The target was a bacterial abasic site processing protein.

Target sequence: MCGRFALFSHPEALAFDLEAEGGFDFPPPRFNIAPGSPILALRSAPDGRRSFANLHWGLIPSWAKDRRFGYRTINARAETLAEKPSFRDAFMKRRCLIPADGFYEWETTDSGKQPYFIRRAEAGLLAFAGLWGRWTDRETGEVVESATIVVTRANDLVGRIHDRMPVILDPDDFGIWLDPRSAPGPTLKGLLRPMASESLDMHPVDPRVGRSTHDDPGLIQPIEGR

Starting nanobody, numbered sequentially along the chain: EVQLVESGGGLVQPGGSLTLSCAASGFIFRMELMAWYRQAPGKKRELVAAIRSSGRSRYMDSVKGRFTISRDNAKNSVYLQMNSLRAEDTAVYYCARISYGFKRTPSWGQGTLVTVSS

A model of the two together, with the target as the first chain:
């Protein structure tokens, strides 16, 4: 399960790597983004232009009876999302990219859980494959736009510590993924594979990242001797 | 220590051309997104063009087709070829490294002045 990530790079780097317009009012740097918080996403408008939005992390389908549905939908499994009622409509029509500087995963050890920060091996951002939805509270009229991160089997690097990883897309695939007219067939499903291990690197970090209220640059620093 | 040194600015007539250069040191140049920004008097600094080590580049709309950003990774240098210059291109031009690290502030050069005037 991908349950924690960071986004702290300069807004111009974000816009460049996601091939999007600058000038959006980007959130401040965040080093410990947790489920149920707002996350930045890039979506294709009907006219083909890409725009950023802040979405609730935890996809709430339009048919859900209340917003707490999103507690269970922070990830969508690549292997089943086309069939699951929570995700299939979004997979057909409402795909997005979720930028990140890196993500955290925990290794279970004899002495507890050891977090690692996983990032690109070269400088650059990750673009997670996401699905989004719009839900309206029937009683209050409140509109909540929300997202889930697509996850797949881990590559060999991440697989040393965890069996799942986010689907990370390359820029050549952004157009097909974002275009709502792209059919949900073998081409789209073929994108939902693990990124090559050599494109990523990881290092152990201080276990204090486990508390989601910690949010400072020290969270991504390698711990000594690991 | 990061150093970015711009050169090539000057006075040019409308419709003319200039080439700006930026010599970079103090970081692994081929790993970074490099850019040119400009700041006209009384205006905020704005991105003109950016280029990755691969050569992939992007431009602000008003300079597309007139300006070309390039880089030489062997010489740690970034260039901006400016053609068909207009009075509105008058500004101090800054070479920048756009950081992918936890510091969100670009590294800047001292700038080189371009004046487009008849």
């Amino acid at each position: 399960m991908c349950g924690r990530f960071a986004l702290f790079s300069h807004p111009e780097a974000l816009a460049f790597d996601l091939e999007a317009e600058g000038g959006f009012d980007f959130p401040p740097p965040r080093f410990n983004i947790a489920p149920g918080s707002p996350i930045l996403a890039l979506r294709s408008a009907p006219d083909g232009r890409r725009s950023f939005a802040n979405l609730h992390w935890g996809l709430i389908p339009s048919w859900a009876k209340d917003r707490r549905f999103g507690y269970r939908t922070i990830n969508a499994r690549a292997e089943t999302l086309a069939e699951k009622p929570s995700f299939r409509d979004a997979f057909m029509k409402r795909r997005c990219l979720i930028p990140a500087d890196g993500f955290y995963e925990w290794e279970t050890t004899d002495s507890g859980k050891q977090p690692y920060f996983i990032r690109r091996a070269e400088a650059g951002l990750l673009a997670f494959a996401g699905l989004w939805g719009r839900w309206t509270d029937r009683e209050t009229g409140e509109v909540v736009e929300s997202a889930t991160i697509v996850v797949t089997r881990a590559n060999d690097l991440v697989g040393r510590i965890h069996d799942r990883m986010p689907v990370i897309l390359d820029p050549d695939d952004f157009g097909i993924w974002l275009d709502p007219r792209s059919a949900p067939g073998p081409t789209l499903k073929g994108l939902l594979r693990p990124m090559a291990s050599e494109s990523l690197d990881m290092h152990p970090v201080d276990p204090r990242v486990g508390r989601s209220t910690h949010d400072d640059p020290g969270l991504i620093q390698p711990i000594e001797g690991r | 220590e990061v150093q970015l040194v711009e050169s090539g600015g000057g006075l040019v007539q409308p419709g003319g051309s200039l080439t700006l250069s930026c010599a970079a040191s103090g970081f692994i140049f081929r790993m970074e997104l490099m850019a040119w920004y400009r700041q006209a008097p009384g205006k905020k600094r704005e991105l003109v063009a950016a280029i990755r080590s691969s050569g992939r580049s992007r431009y602000m709309d008003s300079v597309k087709g007139r300006f070309t950003i390039s880089r030489d990774n062997a010489k740690n240098s970034v260039y901006l070829q400016m053609n068909s210059l207009r009075a509105e291109d008058t500004a101090v031009y800054y070479c920048a490294r756009i950081s992918y690290g936890f510091k969100r502030t670009p590294s800047w050069g001292q700038g080189t002045l371009v004046t487009v005037s008849s």

All structures and binding effects described here were predicted by computation, and none was measured in a laboratory.

## Phe102 to Leu

Changing Phe102 to Leu in the binder's CDR3 was computed to be about neutral. Neither the starting design nor the mutant could be placed on the target with confidence, so there were no reliable contacts for comparing the aromatic ring with the smaller aliphatic side chain. The starting design remained the parent.

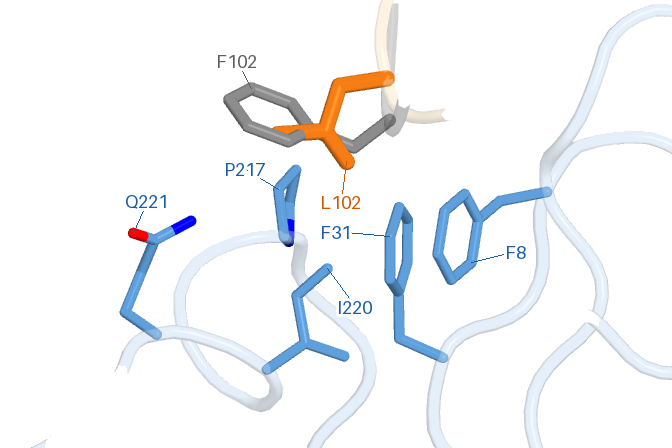
Binder Phe102 to Leu, with the old side chain in gray, the new one in orange, and target residues including Phe8, Phe31 and Pro217 in blue. The close-ups each come from a single predicted structure, whose polar contacts are dashed; the text follows the consensus of the predictions, so the two can differ.

## Phe102 to Tyr

The mutation of Phe102 to Tyr was predicted to boost binding, and this mutant became the parent. The previously uncertain complex now had a defined arrangement, with Tyr102 resting against the target's Phe8, Phe31 and Pro217. Such rings are good partners for an aromatic side chain. Tyrosine adds only a hydroxyl, however, and no hydrogen bond to the target appeared to explain its advantage.

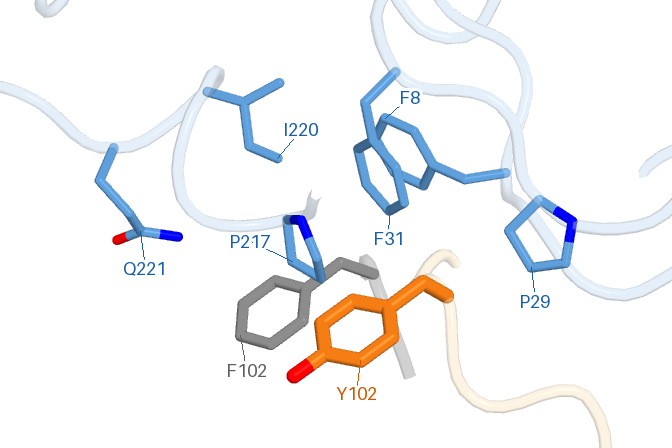
Binder Phe102 to Tyr, shown with target Phe8, Pro29, Phe31 and Pro217.

## Ala50 to Trp

With Ala50 changed to Trp in CDR2, the nanobody was expected to be a much weaker binder. Alanine's methyl group had lain against the target's Phe16, whereas the mutant had no reliable placement. The bulky indole probably could not fit where the two proteins approached so closely, and Ala50 was kept.

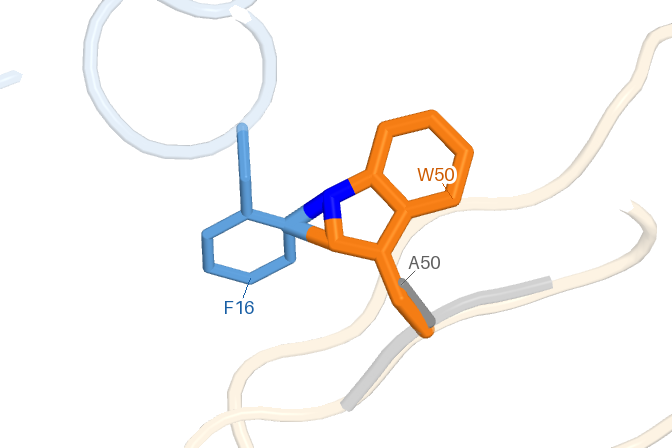
Binder Ala50 to Trp beside target Phe16.

## Arg52 to Leu

Mutating Arg52 to Leu in CDR2 left the design about as likely to bind, by the model. Arginine had packed against the target's Phe16, formed a salt bridge with Asp17 and donated a hydrogen bond to the backbone of Ala123. Leucine preserved only the Phe16 contact, which suggested that good nonpolar packing could make up for the polar interactions. The parent retained arginine.

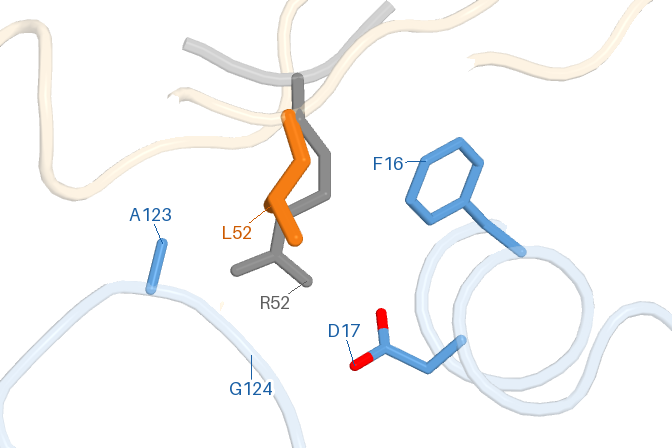
Binder Arg52 to Leu among target Phe16, Asp17, Ala123 and Gly124.

## Arg52 to Thr

Arg52 to Thr was computed to be unfavorable and was not carried forward. The arrangement in which arginine met the target's Phe16, Asp17 and Ala123 gave way to an uncertain one. Since leucine had been tolerated, lost charge alone was an unlikely cause. The short, partly polar threonine may have been unable to cover Phe16.

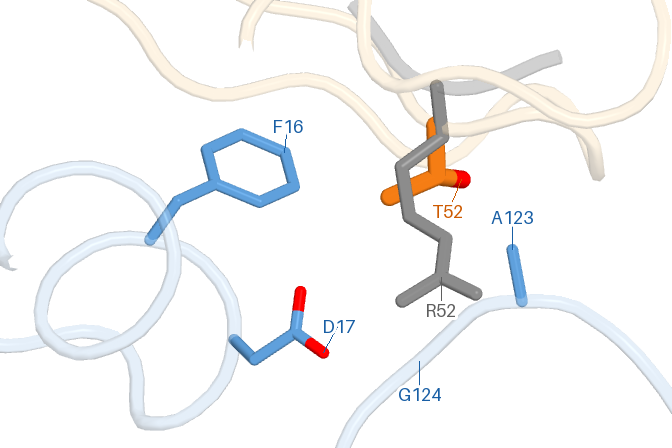
Binder Arg52 to Thr, with target Phe16, Asp17, Ala123 and Gly124.

## Arg58 to Gln and Lys103 to Leu

The mutant combining Arg58 to Gln in CDR2 with Lys103 to Leu in CDR3 was inferior by the score and was set aside. Its position on the target was unresolved. In the parent, Arg58 had hydrogen-bonded to the backbone of the target's Ala15 and Ala20 and lain along Phe16 and Glu19, while Lys103 had no consistent partner. The shorter, neutral glutamine was therefore the likelier cause, although neither mutation was tested alone.

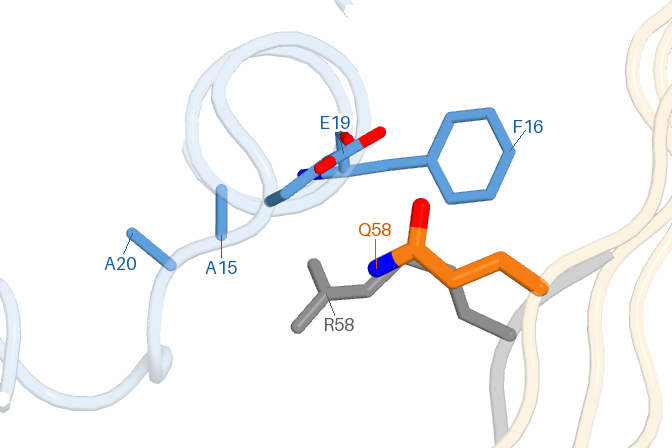
Binder Arg58 to Gln near target Ala15, Phe16, Glu19 and Ala20.

## Arg58 to Pro and Ile98 to Leu

Together, Arg58 to Pro and Ile98 to Leu were predicted to diminish binding greatly. No dependable complex emerged, and both were dropped. Proline could not have supplied arginine's hydrogen bonds to the target's Ala15 and Ala20, and it may have distorted CDR2. In CDR3, leucine altered the branching of a side chain that had fitted against the target's His10, Glu12 and Ala13. Their effects could not be separated.

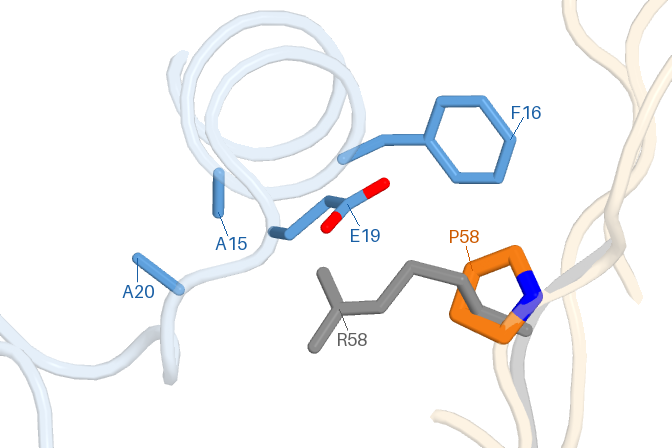
Binder Arg58 to Pro, laid onto the parent's pose, with target Ala15, Phe16, Glu19 and Ala20.

## Tyr102 to Trp

Tyr102 to Trp was roughly level with the parent by the score. The indole met the same target residues, Phe8, Phe31 and Pro217, although the binder's Tyr100 lost its contact with the target's Ala123. Tyrosine and tryptophan are both larger than phenylalanine and both carry a polar group, so either feature might explain why they suited this patch. Tyrosine stayed.

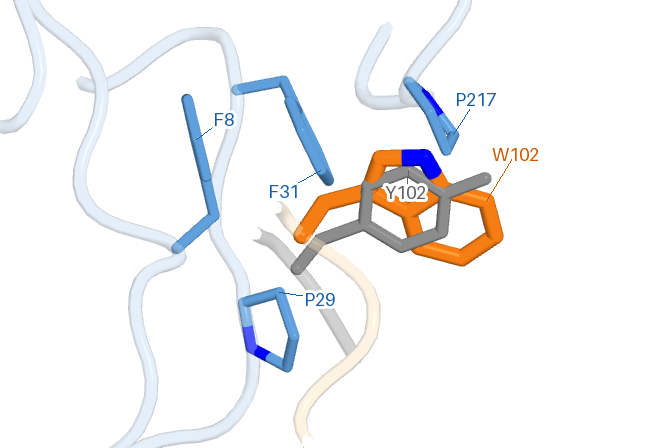
Binder Tyr102 to Trp alongside target Phe8, Pro29, Phe31 and Pro217.

## Lys103 to His

Changing Lys103 to His was predicted to leave binding essentially unchanged. Neither side chain made a lasting contact with the target, so the length and charge of lysine appeared to matter little at this CDR3 position. The mutation was not adopted.

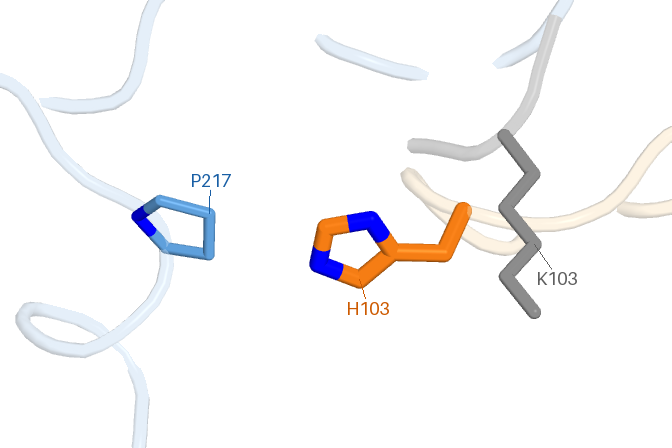
Binder Lys103 to His, shown with target Pro217.

## Ile98 to His

The Ile98 to His mutant was less likely to bind, by the model, and was discarded. Isoleucine had offered a compact nonpolar surface to the target's His10, Glu12 and Ala13, but with histidine the binding arrangement became uncertain. A flat, polar ring probably fitted poorly against the start of this target helix.

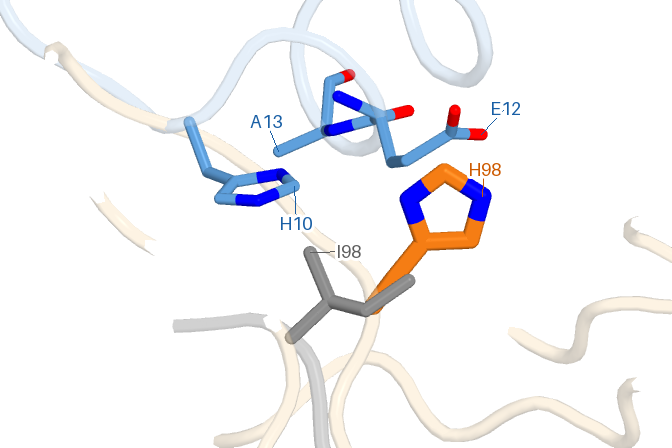
Binder Ile98 to His, superimposed on the parent's pose, with target His10, Glu12 and Ala13.

## Arg56 to Gln and Arg58 to Thr

Pairing Arg56 to Gln with Arg58 to Thr was computed to be strongly unfavorable, and both arginines were retained. Arg56 had formed a salt bridge with the target's Glu19 and touched Pro171, while Arg58 had bonded to the target backbone at Ala15 and Ala20. The mutant could not be positioned reliably. Shorter, neutral side chains plausibly removed both reach and charge complementarity around Glu19, though the share due to each was unknown.

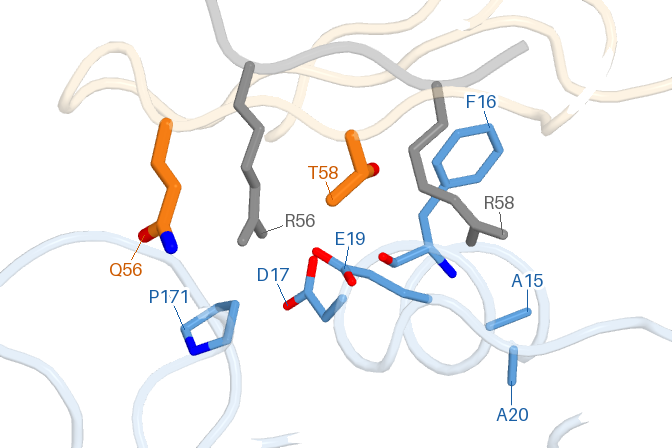
Binder Arg56 to Gln and Arg58 to Thr, with target Ala15, Phe16, Glu19, Ala20 and Pro171.

## Ile98 to Tyr

A much weaker binder was expected from Ile98 to Tyr. Where isoleucine had sat against the target's His10, Glu12 and Ala13, tyrosine yielded no trustworthy arrangement. Taken with the histidine result, this suggested a confined space that accommodated rings poorly, especially larger ones. The parent kept Ile98.

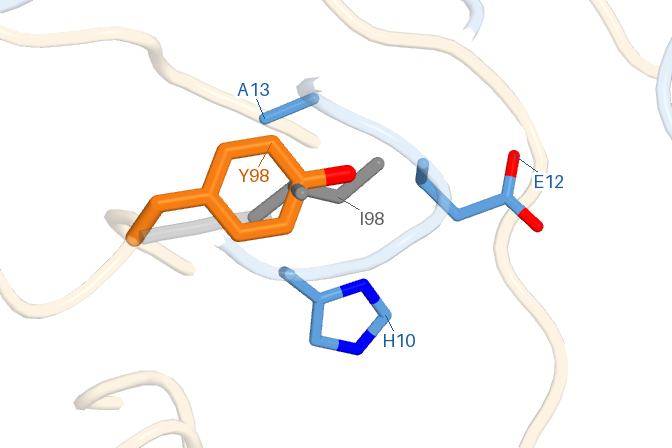
Binder Ile98 to Tyr beside target His10, Glu12 and Ala13.

## Tyr100 to Ser

Tyr100 to Ser in CDR3 was predicted to boost binding greatly, and the mutant became the parent. Tyrosine had contacted the target's Ala13, Asp17, Ala123, Gly124 and Leu125, with a hydrogen bond to Asp17. Serine only grazed the target's Phe8, Ser9 and Asp101, and the binder's Arg52 also lost its hydrogen bond to the Ala123 backbone.

These contacts did not explain the gain. One possibility was that the large ring had crowded the interface or strained CDR3, and that serine let the loop settle more comfortably.

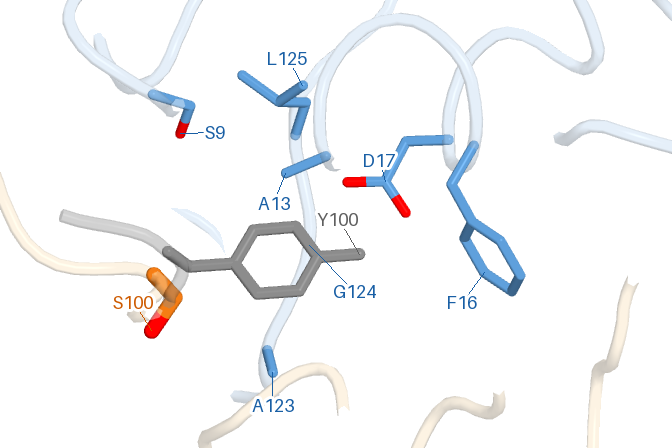
Binder Tyr100 to Ser among target Ser9, Ala13, Asp17, Ala123, Gly124 and Leu125.

## Arg52 to His and Arg104 to Phe

The combination of Arg52 to His and Arg104 to Phe was far inferior by the score and was rejected. The mutant had no well-defined position. In the parent's CDR3, Arg104 had hydrogen-bonded to the backbone of the target's Phe8, Ser9 and Pro27 while packing along Ser9, His10, Pro11 and Pro29. A phenyl ring cannot donate such bonds, which probably mattered. Histidine may also have compromised the contacts that Arg52 made with the target's Phe16 and Asp17.

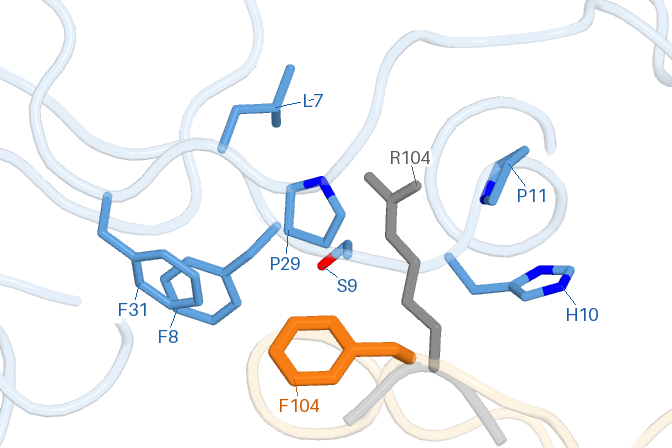
Binder Arg104 to Phe, with target Phe8, Ser9, His10, Pro11 and Pro29.

## Ser57 to Phe and Pro106 to Thr

With Ser57 changed to Phe in CDR2 and Pro106 to Thr in CDR3, the mutant was expected to be a stronger binder, and it became the parent. Position 57 only brushed the target's Phe16 both before and after. Pro106 had rested against the target's His10, whereas threonine formed a hydrogen bond to it. That bond offered a plausible explanation, but the gain could be assigned only to the pair.

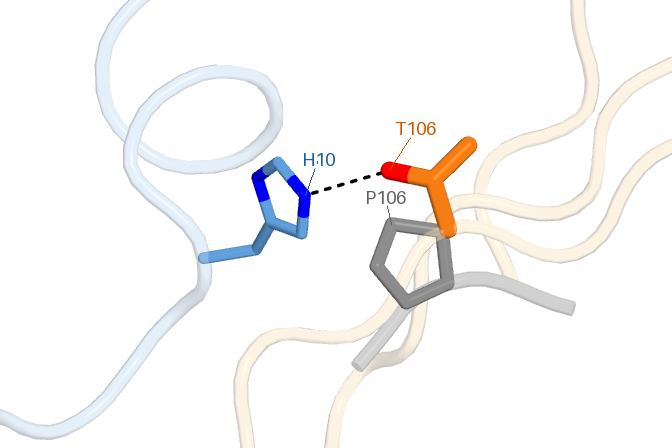
Binder Pro106 to Thr next to target His10.

## Ile51 to Val and Arg56 to Phe

Ile51 to Val together with Arg56 to Phe made the design far less likely to bind, by the model. Position 51 remained in marginal contact with the target's Phe16. Phe56 still reached the target's Phe16 and Pro171, but it set a nonpolar ring against Glu19 where arginine had made a salt bridge. The binder's Met31 also lost contact with the target's Ala123. The missing charge pair was the likeliest cause, though it was not isolated, and neither CDR2 mutation was kept.

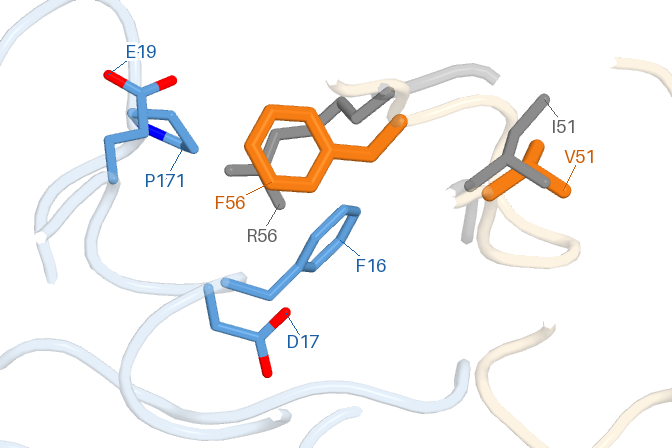
Binder Ile51 to Val and Arg56 to Phe, with target Phe16, Asp17, Glu19 and Pro171.

## Arg30 to Tyr and Leu33 to Phe

In CDR1, Arg30 to Tyr with Leu33 to Phe was computed to be highly unfavorable, leaving the parent unchanged. Tyr30 found no stable partner to replace arginine's salt bridge with the target's Glu122. Phe33 met the target's Ala13 and Phe16, as leucine had. Elsewhere, the binder's Met31 parted from the target's Ala123, and its Arg56 from Glu19 and Pro171. Lost charge, added bulk or both may have shifted the nanobody on the surface.

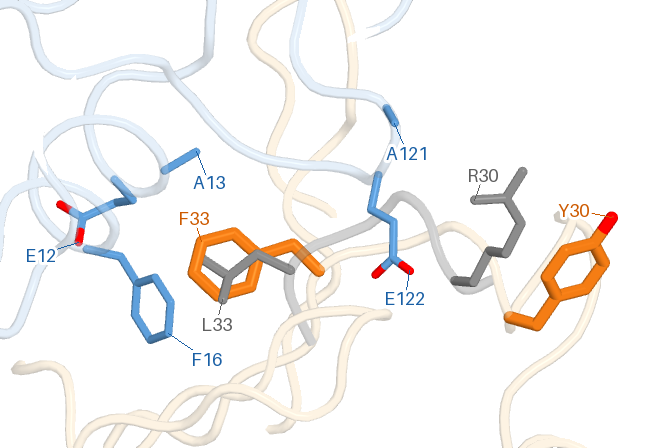
Binder Arg30 to Tyr and Leu33 to Phe, with target Ala13, Phe16, Ala121 and Glu122.

## The final design and the target's preferences

The best design carried Ser57 to Phe, Tyr100 to Ser, Phe102 to Tyr and Pro106 to Thr. It had a confidently modelled interface and was expected to be a much stronger binder than the starting nanobody.

Final sequence: EVQLVESGGGLVQPGGSLTLSCAASGFIFRMELMAWYRQAPGKKRELVAAIRSSGRFRYMDSVKGRFTISRDNAKNSVYLQMNSLRAEDTAVYYCARISSGYKRTTSWGQGTLVTVSS

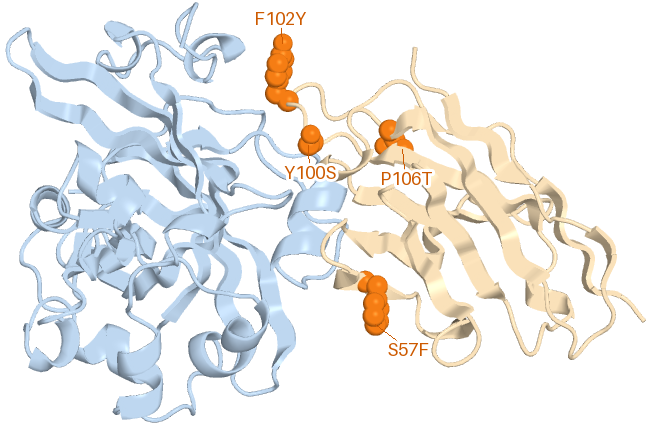
The whole final complex, with the target in pale blue, the binder in pale orange and the side chains that differ from the start as orange spheres.

The predictions favored close packing around the target's Phe16, supplied by the binder's Leu33, a small Ala50 and arginines 52, 56 and 58. Leucine served about equally at 52. They also favored keeping arginines that met acidic side chains or backbone: Arg30 with the target's Glu122, Arg56 with Glu19, Arg58 with Ala15 and Ala20, and Arg104 with Phe8, Ser9 and Pro27. Support for these arginines came only from paired mutations.

In CDR3, the preferred residues were a compact, nonpolar isoleucine at 98, a small serine at 100, and tyrosine or tryptophan at 102 against the target's Phe8, Phe31 and Pro217. Thr106, hydrogen-bonded to the target's His10, was favored in combination with Phe57. The predictions argued against tryptophan at 50, threonine at 52, rings at 98, tyrosine at 100, and neutral replacements for the arginines at 30, 56, 58 and 104.